# Fitting a nanobody to a lipid transfer protein from Rhizophagus

A surface that sets nonpolar β-strands beside polar loops poses a double problem. A binder must cover the hydrocarbon closely while replacing the hydrogen bonds to water that any buried amide gives up. Such a site occurs on the phosphatidylglycerol/phosphatidylinositol transfer protein of Rhizophagus, and the binder here is a nanobody.

Target sequence: MPYRISNIITVSIQPDPPLANQPAIFTISGTLKTGVITTGSKLVIFVLDNNGNTLGEALTDDICSFPGMTCPANYFSLIRKVQILNLPATYSFVVQILDASGKTLGCSLGTVTGTN

Starting nanobody: QVQLQESGGGLVQAGGSLRLSCAASGSISSVLATGWYRQAPGKEREFVAAIFIRGGTNYADSVKGRFTISRDNAKNTVYLQMNSLKPEDTAVYYCAVLPLTRDRKRYWGQGTQVTVSS

Folding the sequences together gives this model.
Amino acid sequence: MPYRISNIITVSIQPDPPLANQPAIFTISGTLKTGVITTGSKLVIFVLDNNGNTLGEALTDDICSFPGMTCPANYFSLIRKVQILNLPATYSFVVQILDASGKTLGCSLGTVTGTN
Amino acid sequence: QVQLQESGGGLVQAGGSLRLSCAASGSISSVLATGWYRQAPGKEREFVAAIFIRGGTNYADSVKGRFTISRDNAKNTVYLQMNSLKPEDTAVYYCAVLPLTRDRKRYWGQGTQVTVSS
């Protein structure tokens, strides 16, 4: 079982980096090489501190309910407003796409440093 | 289920080196982060080092410059190279794995003892 990350997810964040206690807009897109986005497929966004501990609750959304999505699809194009309180100076956002059974179709991680 | 086996601990003189290994087995898809923690008698478990799925690393200030975390994906193994060991590094060292799963649950090894003599 390999330790690897999928390269299928593009994430951009505005503002970058996110400002403390203010929302940021995540633009999340990609095309699957295998698998399919169907009813029950999920977008999950969560945060890790710099030690690898999860912070707070994950945000979970039905992908097929996003504006502009027509399922089934081998693509995703999602815009999500995210606000996470009490972030440490260094943390990572994790963006995960799950199929309907909870299997990971893709994952992206970005690290943020230098905030108040 | 994920099973973790630490190895490489032992008794070493101050100034010496050890390399710890954390080998993962069982039903593992992808690992988001792997960390090393340590616990000395009468103290709380404390963070030592972490390596993230994209290769980023972090170290506790007390070990920066002396310890190096690395990963061998082919063997599902993470290493902690510990150089310039000090008596205050004496502890049970644990690895912890956060797999990329729905429940985001962290799994812990059983620990390996490191004893640094003066």

Residues are numbered sequentially along each chain, without an antibody numbering scheme. Every structure, and every gain or loss reported, is a computational estimate rather than a measurement. Each step modifies the parent sequence, meaning the best design so far.

## Step 1: glycine 26 to aspartate, phenylalanine 52 to tyrosine

The binder's Gly26, in CDR1, has no steady contact, while Phe52 in CDR2 rests on the target's Leu48 and Gly52. By the model's reckoning, the variant is a far weaker binder than the parent sequence. No reliable bound arrangement emerges. Burying a tyrosine hydroxyl may be costly, though the aspartate could also contribute.

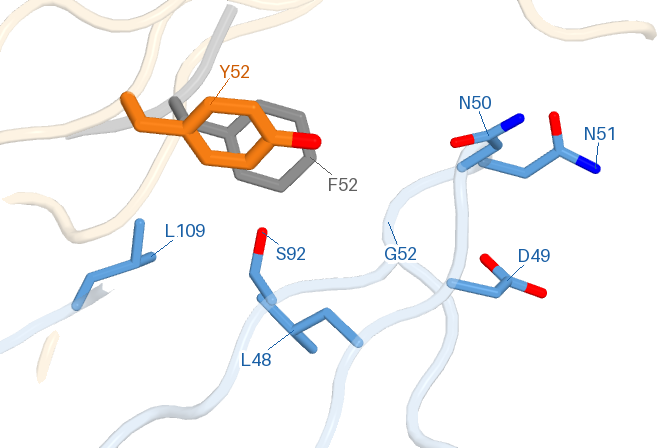
Phenylalanine 52 to tyrosine near the target's Leu48, Asn50 and Gly52, with the old side chain gray, the new one orange and target residues blue. In every panel, a dashed line is a polar contact in that particular model; a bond that most other predictions lack is treated as absent in the text.

## Step 2: leucine 100 to histidine, arginine 106 to serine

In the binder's CDR3, Leu100 lies against the target's Gln96, Thr104 and Cys107, and Arg106 hydrogen-bonds to the target's Asn53. In terms of binding, these substitutions presumably make the nanobody far inferior to its parent. Its placement becomes uncertain. Histidine may be too polar for this patch, and serine too short to reach the asparagine.

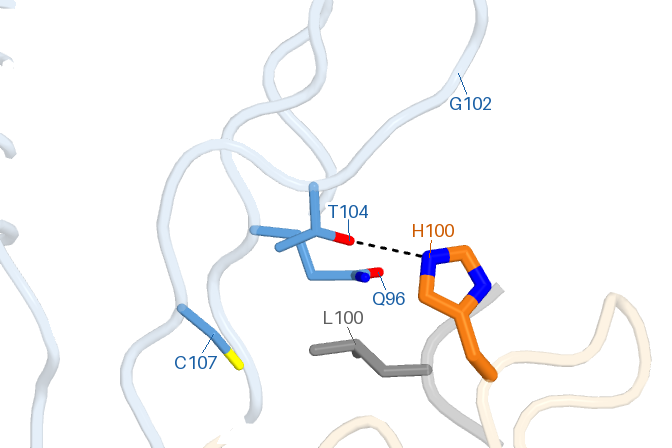
Leucine 100 to histidine beside the target's Gln96, Thr104 and Cys107.

## Step 3: alanine 33 to isoleucine, arginine 102 to lysine

The binder's Ala33 (CDR1) grazes the target's Gly52, and Arg102 (CDR3) brushes the target's Ser101 and Gly102. Together the changes decrease predicted affinity. The variant cannot be placed with confidence, so crowding by isoleucine is only a possible cause.

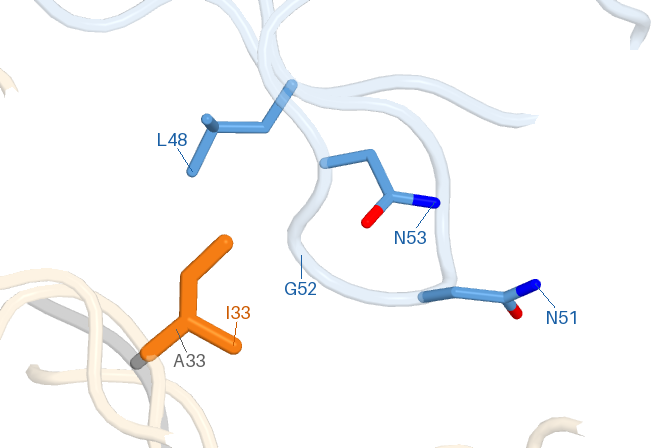
Alanine 33 to isoleucine, overlaid on the parent's pose, near the target's Leu48, Asn51 and Gly52.

## Step 4: valine 31 to proline, phenylalanine 52 to tyrosine

The binder's Val31 (CDR1) leans on the target's Tyr3, and Phe52 covers the target's Leu48 and Gly52. With these substitutions, the modelled interaction is severely undermined. No trustworthy complex results. The tyrosine shared with step 1 draws suspicion, although proline could distort CDR1 independently.

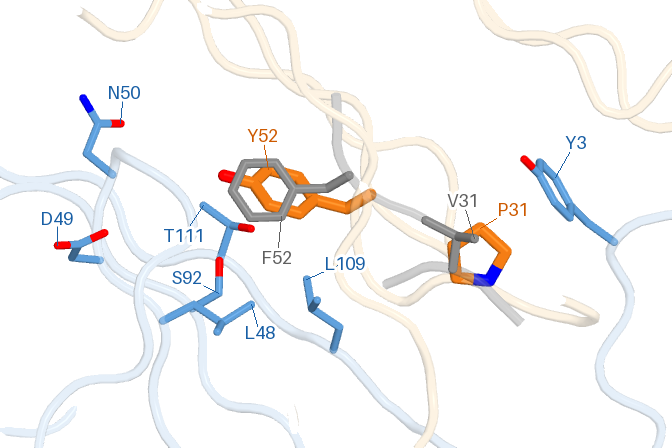
Phenylalanine 52 to tyrosine and valine 31 to proline, with the target's Tyr3, Leu48 and Leu109.

## Step 5: leucine 32 to glycine, arginine 106 to serine

The binder's Leu32 (CDR1) sits among the target's Phe46, Leu48, Val94 and Leu109, while Arg106 bonds to the target's Asn53. The model rates this variant a much weaker binder than the parent. Its position on the target is unresolved. Glycine probably leaves a hydrophobic gap, but the serine, also present in step 2, may share responsibility.

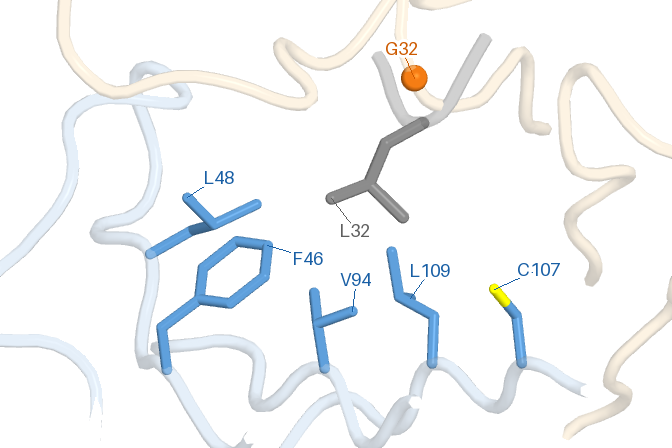
Leucine 32 to glycine among the target's Phe46, Leu48, Val94 and Leu109.

## Step 6: isoleucine 28 to alanine, serine 30 to lysine

In the binder's CDR1, Ile28 has no persistent contact, and Ser30 only skims the target's Pro2 and Arg4. For binding, the pair presumably leaves the nanobody inferior to its parent. No dependable geometry is found. Lysine might be repelled by that arginine, or Ile28 might help shape the loop.

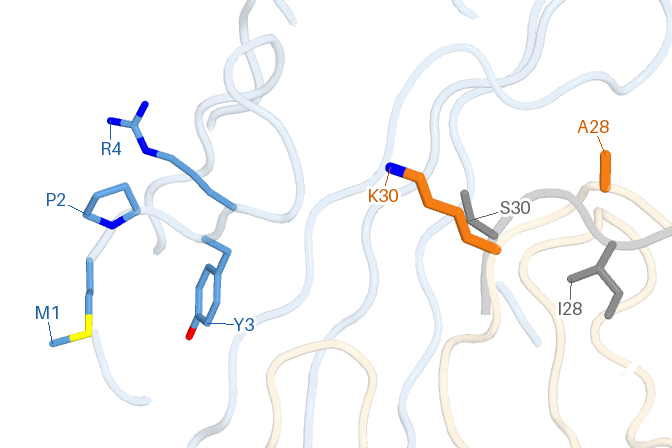
Serine 30 to lysine and isoleucine 28 to alanine near the target's Pro2, Tyr3 and Arg4.

## Step 7: glycine 26 to isoleucine, leucine 32 to tryptophan

The binder's Gly26 makes no lasting contact, whereas Leu32 meets the target's Phe46, Leu48, Val94 and Leu109. These changes sharply decrease computed affinity. The binding mode is again uncertain. Tryptophan may be too bulky, or CDR1 may need the backbone freedom of glycine, which step 1 also removes.

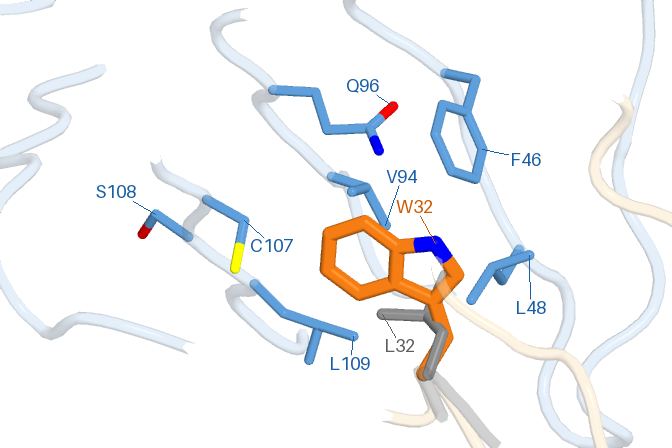
Leucine 32 to tryptophan, with the target's Phe46, Leu48, Val94 and Leu109.

## Step 8: isoleucine 53 to leucine, glycine 56 to arginine

In the binder's CDR2, Ile53 touches the target's Ile5, and Gly56 has no regular partner. With both substitutions, the predicted interaction is reinforced, and the variant becomes the parent sequence. Leu53 keeps the Ile5 contact and adds the target's Leu109. Arg56 hydrogen-bonds to the target's Asn50 and Thr111 and lies against the latter. The wider reach of CDR2 seems to outweigh the binder's Leu32 parting from the target's Leu48.

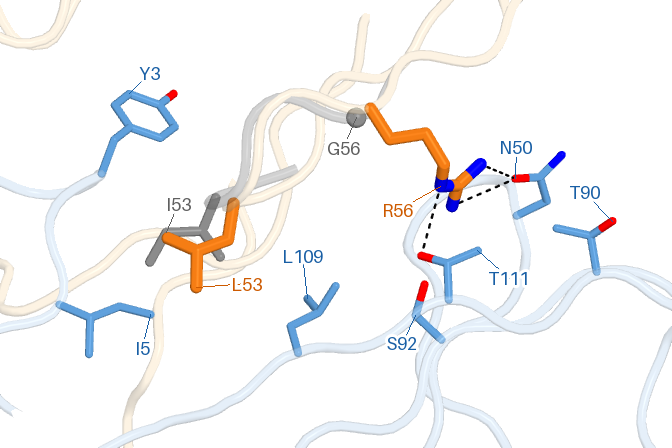
Isoleucine 53 to leucine and glycine 56 to arginine, with the target's Ile5, Asn50, Leu109 and Thr111.

## Step 9: serine 30 to methionine, leucine 32 to phenylalanine

The binder's Ser30 now hydrogen-bonds to the backbone of the target's Arg4, and Leu32 contacts the target's Phe46 and Val94. As modelled, the variant is a weaker binder than the parent. Met30 trades the bond for contact with the target's Ile5, and Phe32 extends to the target's Cys107 and Leu109. However, the binder's Val31 loses a backbone bond to the target's Pro2, and framework Arg71 leaves the target's Tyr3. The larger side chains may displace CDR1.

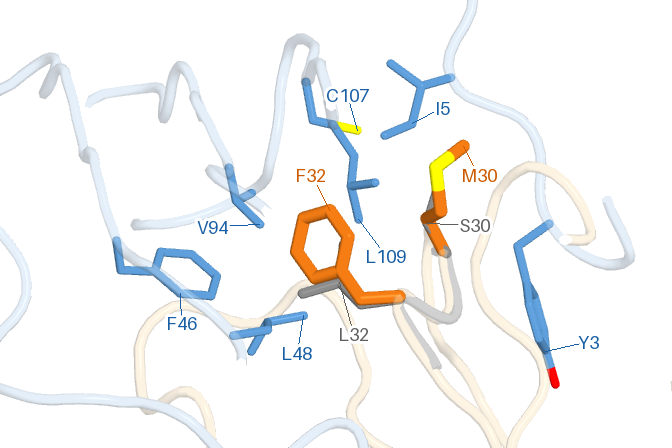
Leucine 32 to phenylalanine and serine 30 to methionine, with the target's Ile5, Phe46, Val94 and Leu109.

## Step 10: alanine 50 to serine, arginine 54 to leucine

In the binder's CDR2, Ala50 lightly touches the target's Asn51, and Arg54 the target's Leu109. As a binder, this variant is presumably far inferior to its parent. Ser50 bonds to the backbone of the target's Asn50, while Leu54 only grazes the target's Ile8 and Leu109. The binder's Phe52 loses Asn50 but gains Leu109, and other contacts form too. These shifts do not explain so large a decline.

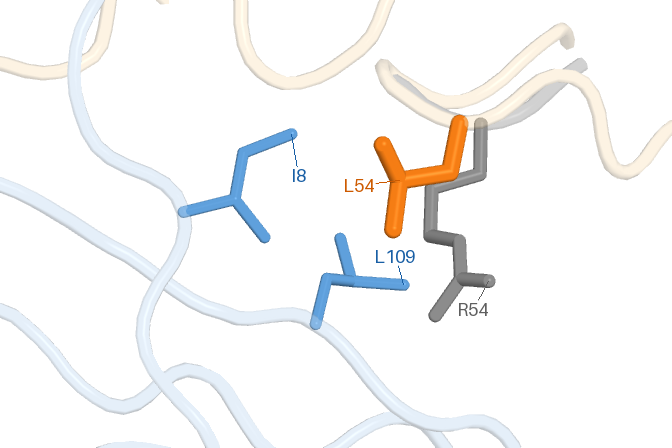
Arginine 54 to leucine near the target's Ile8 and Leu109.

## Step 11: alanine 33 to valine, arginine 54 to asparagine

The binder's Ala33 and Arg54 make only glancing contact with the target's Gly52 and Leu109, respectively. The two changes increase predicted affinity and are carried forward. Val33 settles onto Gly52, and Asn54 lies on Leu109 while hydrogen-bonding to the target's Thr111. The binder's Arg106 gains a bond to the Gly52 backbone, though Ser30 loses its bond to the target's Arg4. Valine plausibly fills a space too tight for isoleucine, and asparagine offers a short polar group that neither arginine nor leucine provides.

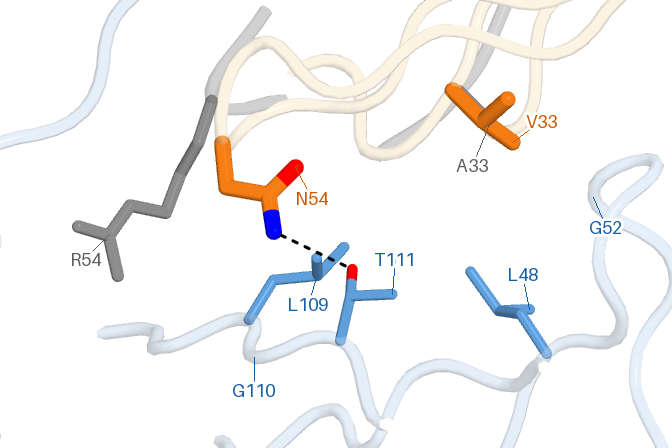
Arginine 54 to asparagine and alanine 33 to valine, with the target's Gly52, Leu109 and Thr111.

## Step 12: arginine 56 to leucine, asparagine 58 to tyrosine

The binder's Arg56 bonds to the target's Asn50 and rests on Thr111. Its CDR2 neighbor Asn58 bonds to the target's Asn51 and to both the backbone and side chain of Asn50. Owing to these substitutions, the computed interaction is undermined. Leu56 still touches Thr111, and Tyr58 lies on the target's Asn50 and Thr90, but the hydrogen bonds from both positions vanish. The binder's Phe52 also leaves the target's Gly52. Surface contact apparently cannot compensate for unpaired amides.

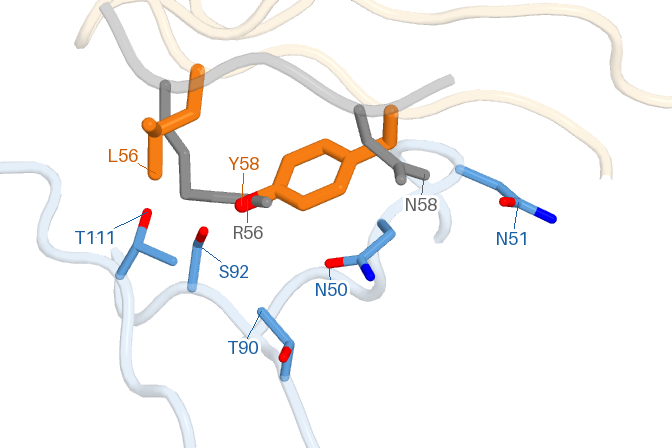
Asparagine 58 to tyrosine and arginine 56 to leucine, with the target's Asn50, Asn51, Thr90 and Thr111.

## Step 13: leucine 100 to proline, threonine 101 to glycine

The binder's Leu100 contacts the target's Gln96, Thr104 and Cys107, and Thr101 just reaches Gln96. By the model's estimate, the variant is a stronger binder, and it becomes the parent sequence. Pro100 retains Thr104 and Cys107, while the Gly101 backbone hydrogen-bonds to Gln96. The binder's Arg102 gains a bond to the backbone of the target's Ser101, and Arg104 meets the target's Ala58, although framework Asn73 leaves the target's Tyr3. Rigid proline beside flexible glycine may let CDR3 turn more favorably.

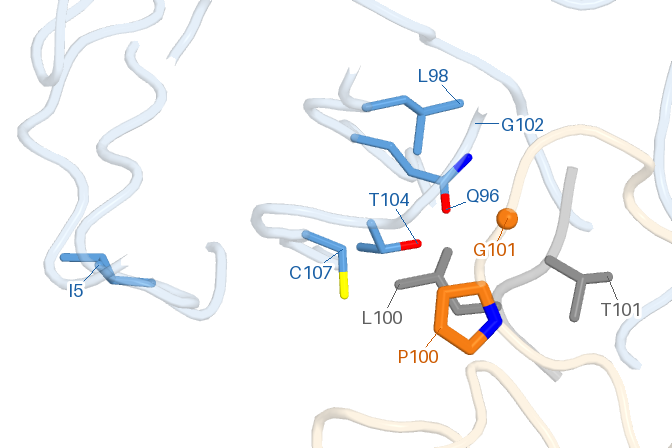
Leucine 100 to proline and threonine 101 to glycine, with the target's Gln96, Thr104 and Cys107.

## Step 14: leucine 53 to valine, leucine 98 to proline

The binder's Leu53 rests on the target's Leu109, and Leu98 (CDR3) on the target's Leu48. In binding terms, the pair presumably makes the nanobody much inferior to its parent. Val53 reaches the target's Ile5 and Leu109, but Pro98 scarcely meets Leu48, and the nanobody shifts. The binder's Phe52, Pro100 and Arg102 lose their links to the target's Leu109, Thr104 and Ser101, respectively. Proline, which removes both a hydrophobic contact and a backbone NH, is the likelier cause.

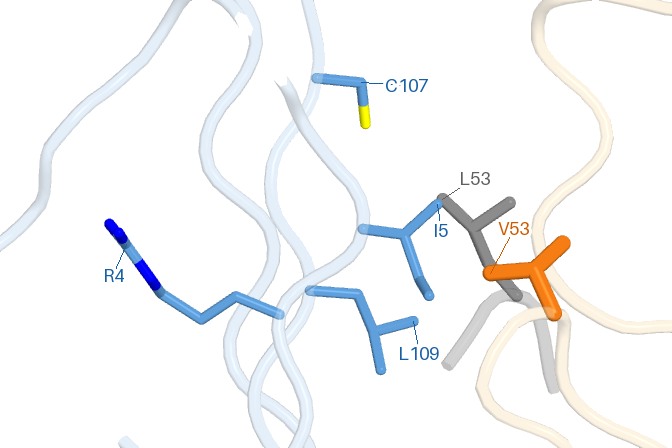
Leucine 53 to valine near the target's Ile5 and Leu109.

## Step 15: asparagine 54 to arginine, proline 100 to leucine

The binder's Asn54 lies on the target's Leu109 and bonds to Thr111, while Pro100 touches the target's Thr104 and Cys107. Restoring the starting residues decreases modelled affinity. Leu100 regains the target's Gln96, but Arg54 makes no bond to Thr111 and only brushes Leu109, which the binder's Phe52 and Leu53 also release. The binder's Arg102 loses its bond to the target's Ser101. Asn54 and Pro100 may therefore help position their neighbors.

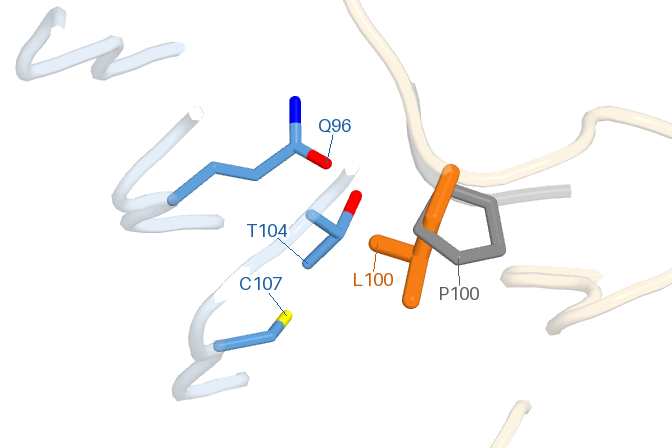
Proline 100 to leucine beside the target's Gln96, Thr104 and Cys107.

## Step 16: proline 100 to valine, arginine 104 to phenylalanine

The binder's Pro100 sits on the target's Thr104 and Cys107, and Arg104 (CDR3) on the target's Phe46 and Ala58. With these substitutions, the predicted interaction is undermined. Val100 and Phe104 keep those partners, and Phe104 adds the target's Val44, so the contacts do not account for the result. Losing proline's rigidity or arginine's charge may matter.

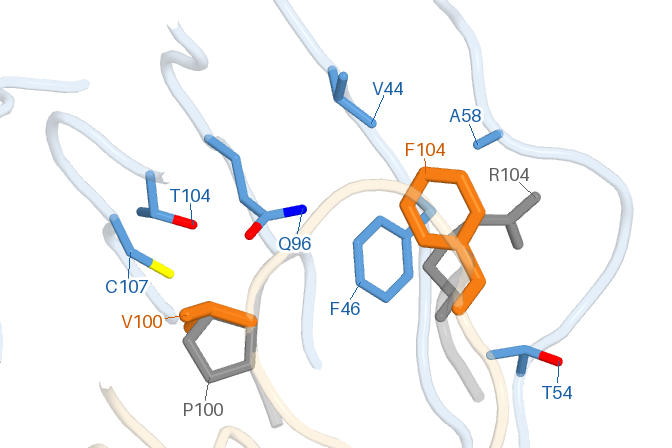
Arginine 104 to phenylalanine and proline 100 to valine, with the target's Val44, Phe46, Thr104 and Cys107.

## The resulting design

The best design comes from step 13 and includes the substitutions of steps 8 and 11. It is predicted to bind far better than the starting nanobody, through a confidently modelled interface.

Final nanobody: QVQLQESGGGLVQAGGSLRLSCAASGSISSVLVTGWYRQAPGKEREFVAAIFLNGRTNYADSVKGRFTISRDNAKNTVYLQMNSLKPEDTAVYYCAVLPPGRDRKRYWGQGTQVTVSS

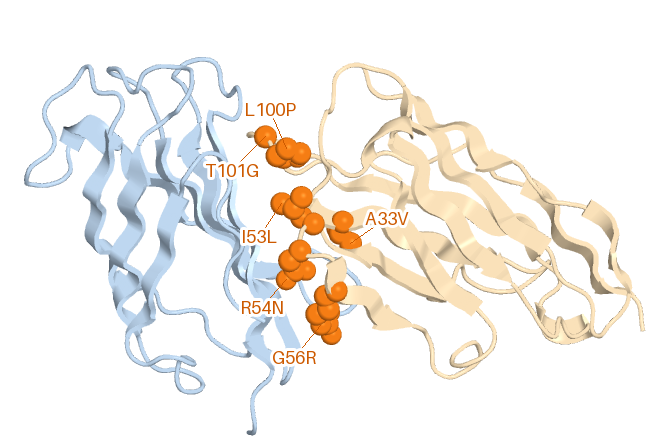
The whole final complex, with the target pale blue, the binder pale orange and side chains that differ from the start as orange spheres.

## What this target asks of a binder

Because every step changes two residues, preferences at single positions remain inferences. Over the target's Phe46, Leu48, Val94 and Leu109, the predictions favor closely fitted nonpolar side chains: the binder's Leu32, Phe52, Leu53 and Leu98, with Val33 against the target's Gly52.

At the polar rim they favor hydrogen-bonding partners. The binder's Asn54 serves the target's Thr111, Arg56 and Asn58 serve the target's Asn50 and Asn51, and Arg106 serves the target's Gly52 and Asn53. In CDR3 they favor Pro100 and Gly101 by the target's Gln96, Thr104 and Cys107, with Arg102 and Arg104 retained.

On the binder, the predictions argue against removing or enlarging the side chain at 32, adding a hydroxyl at 52, placing proline at 98, or exchanging the rim's hydrogen bonds for hydrophobic bulk.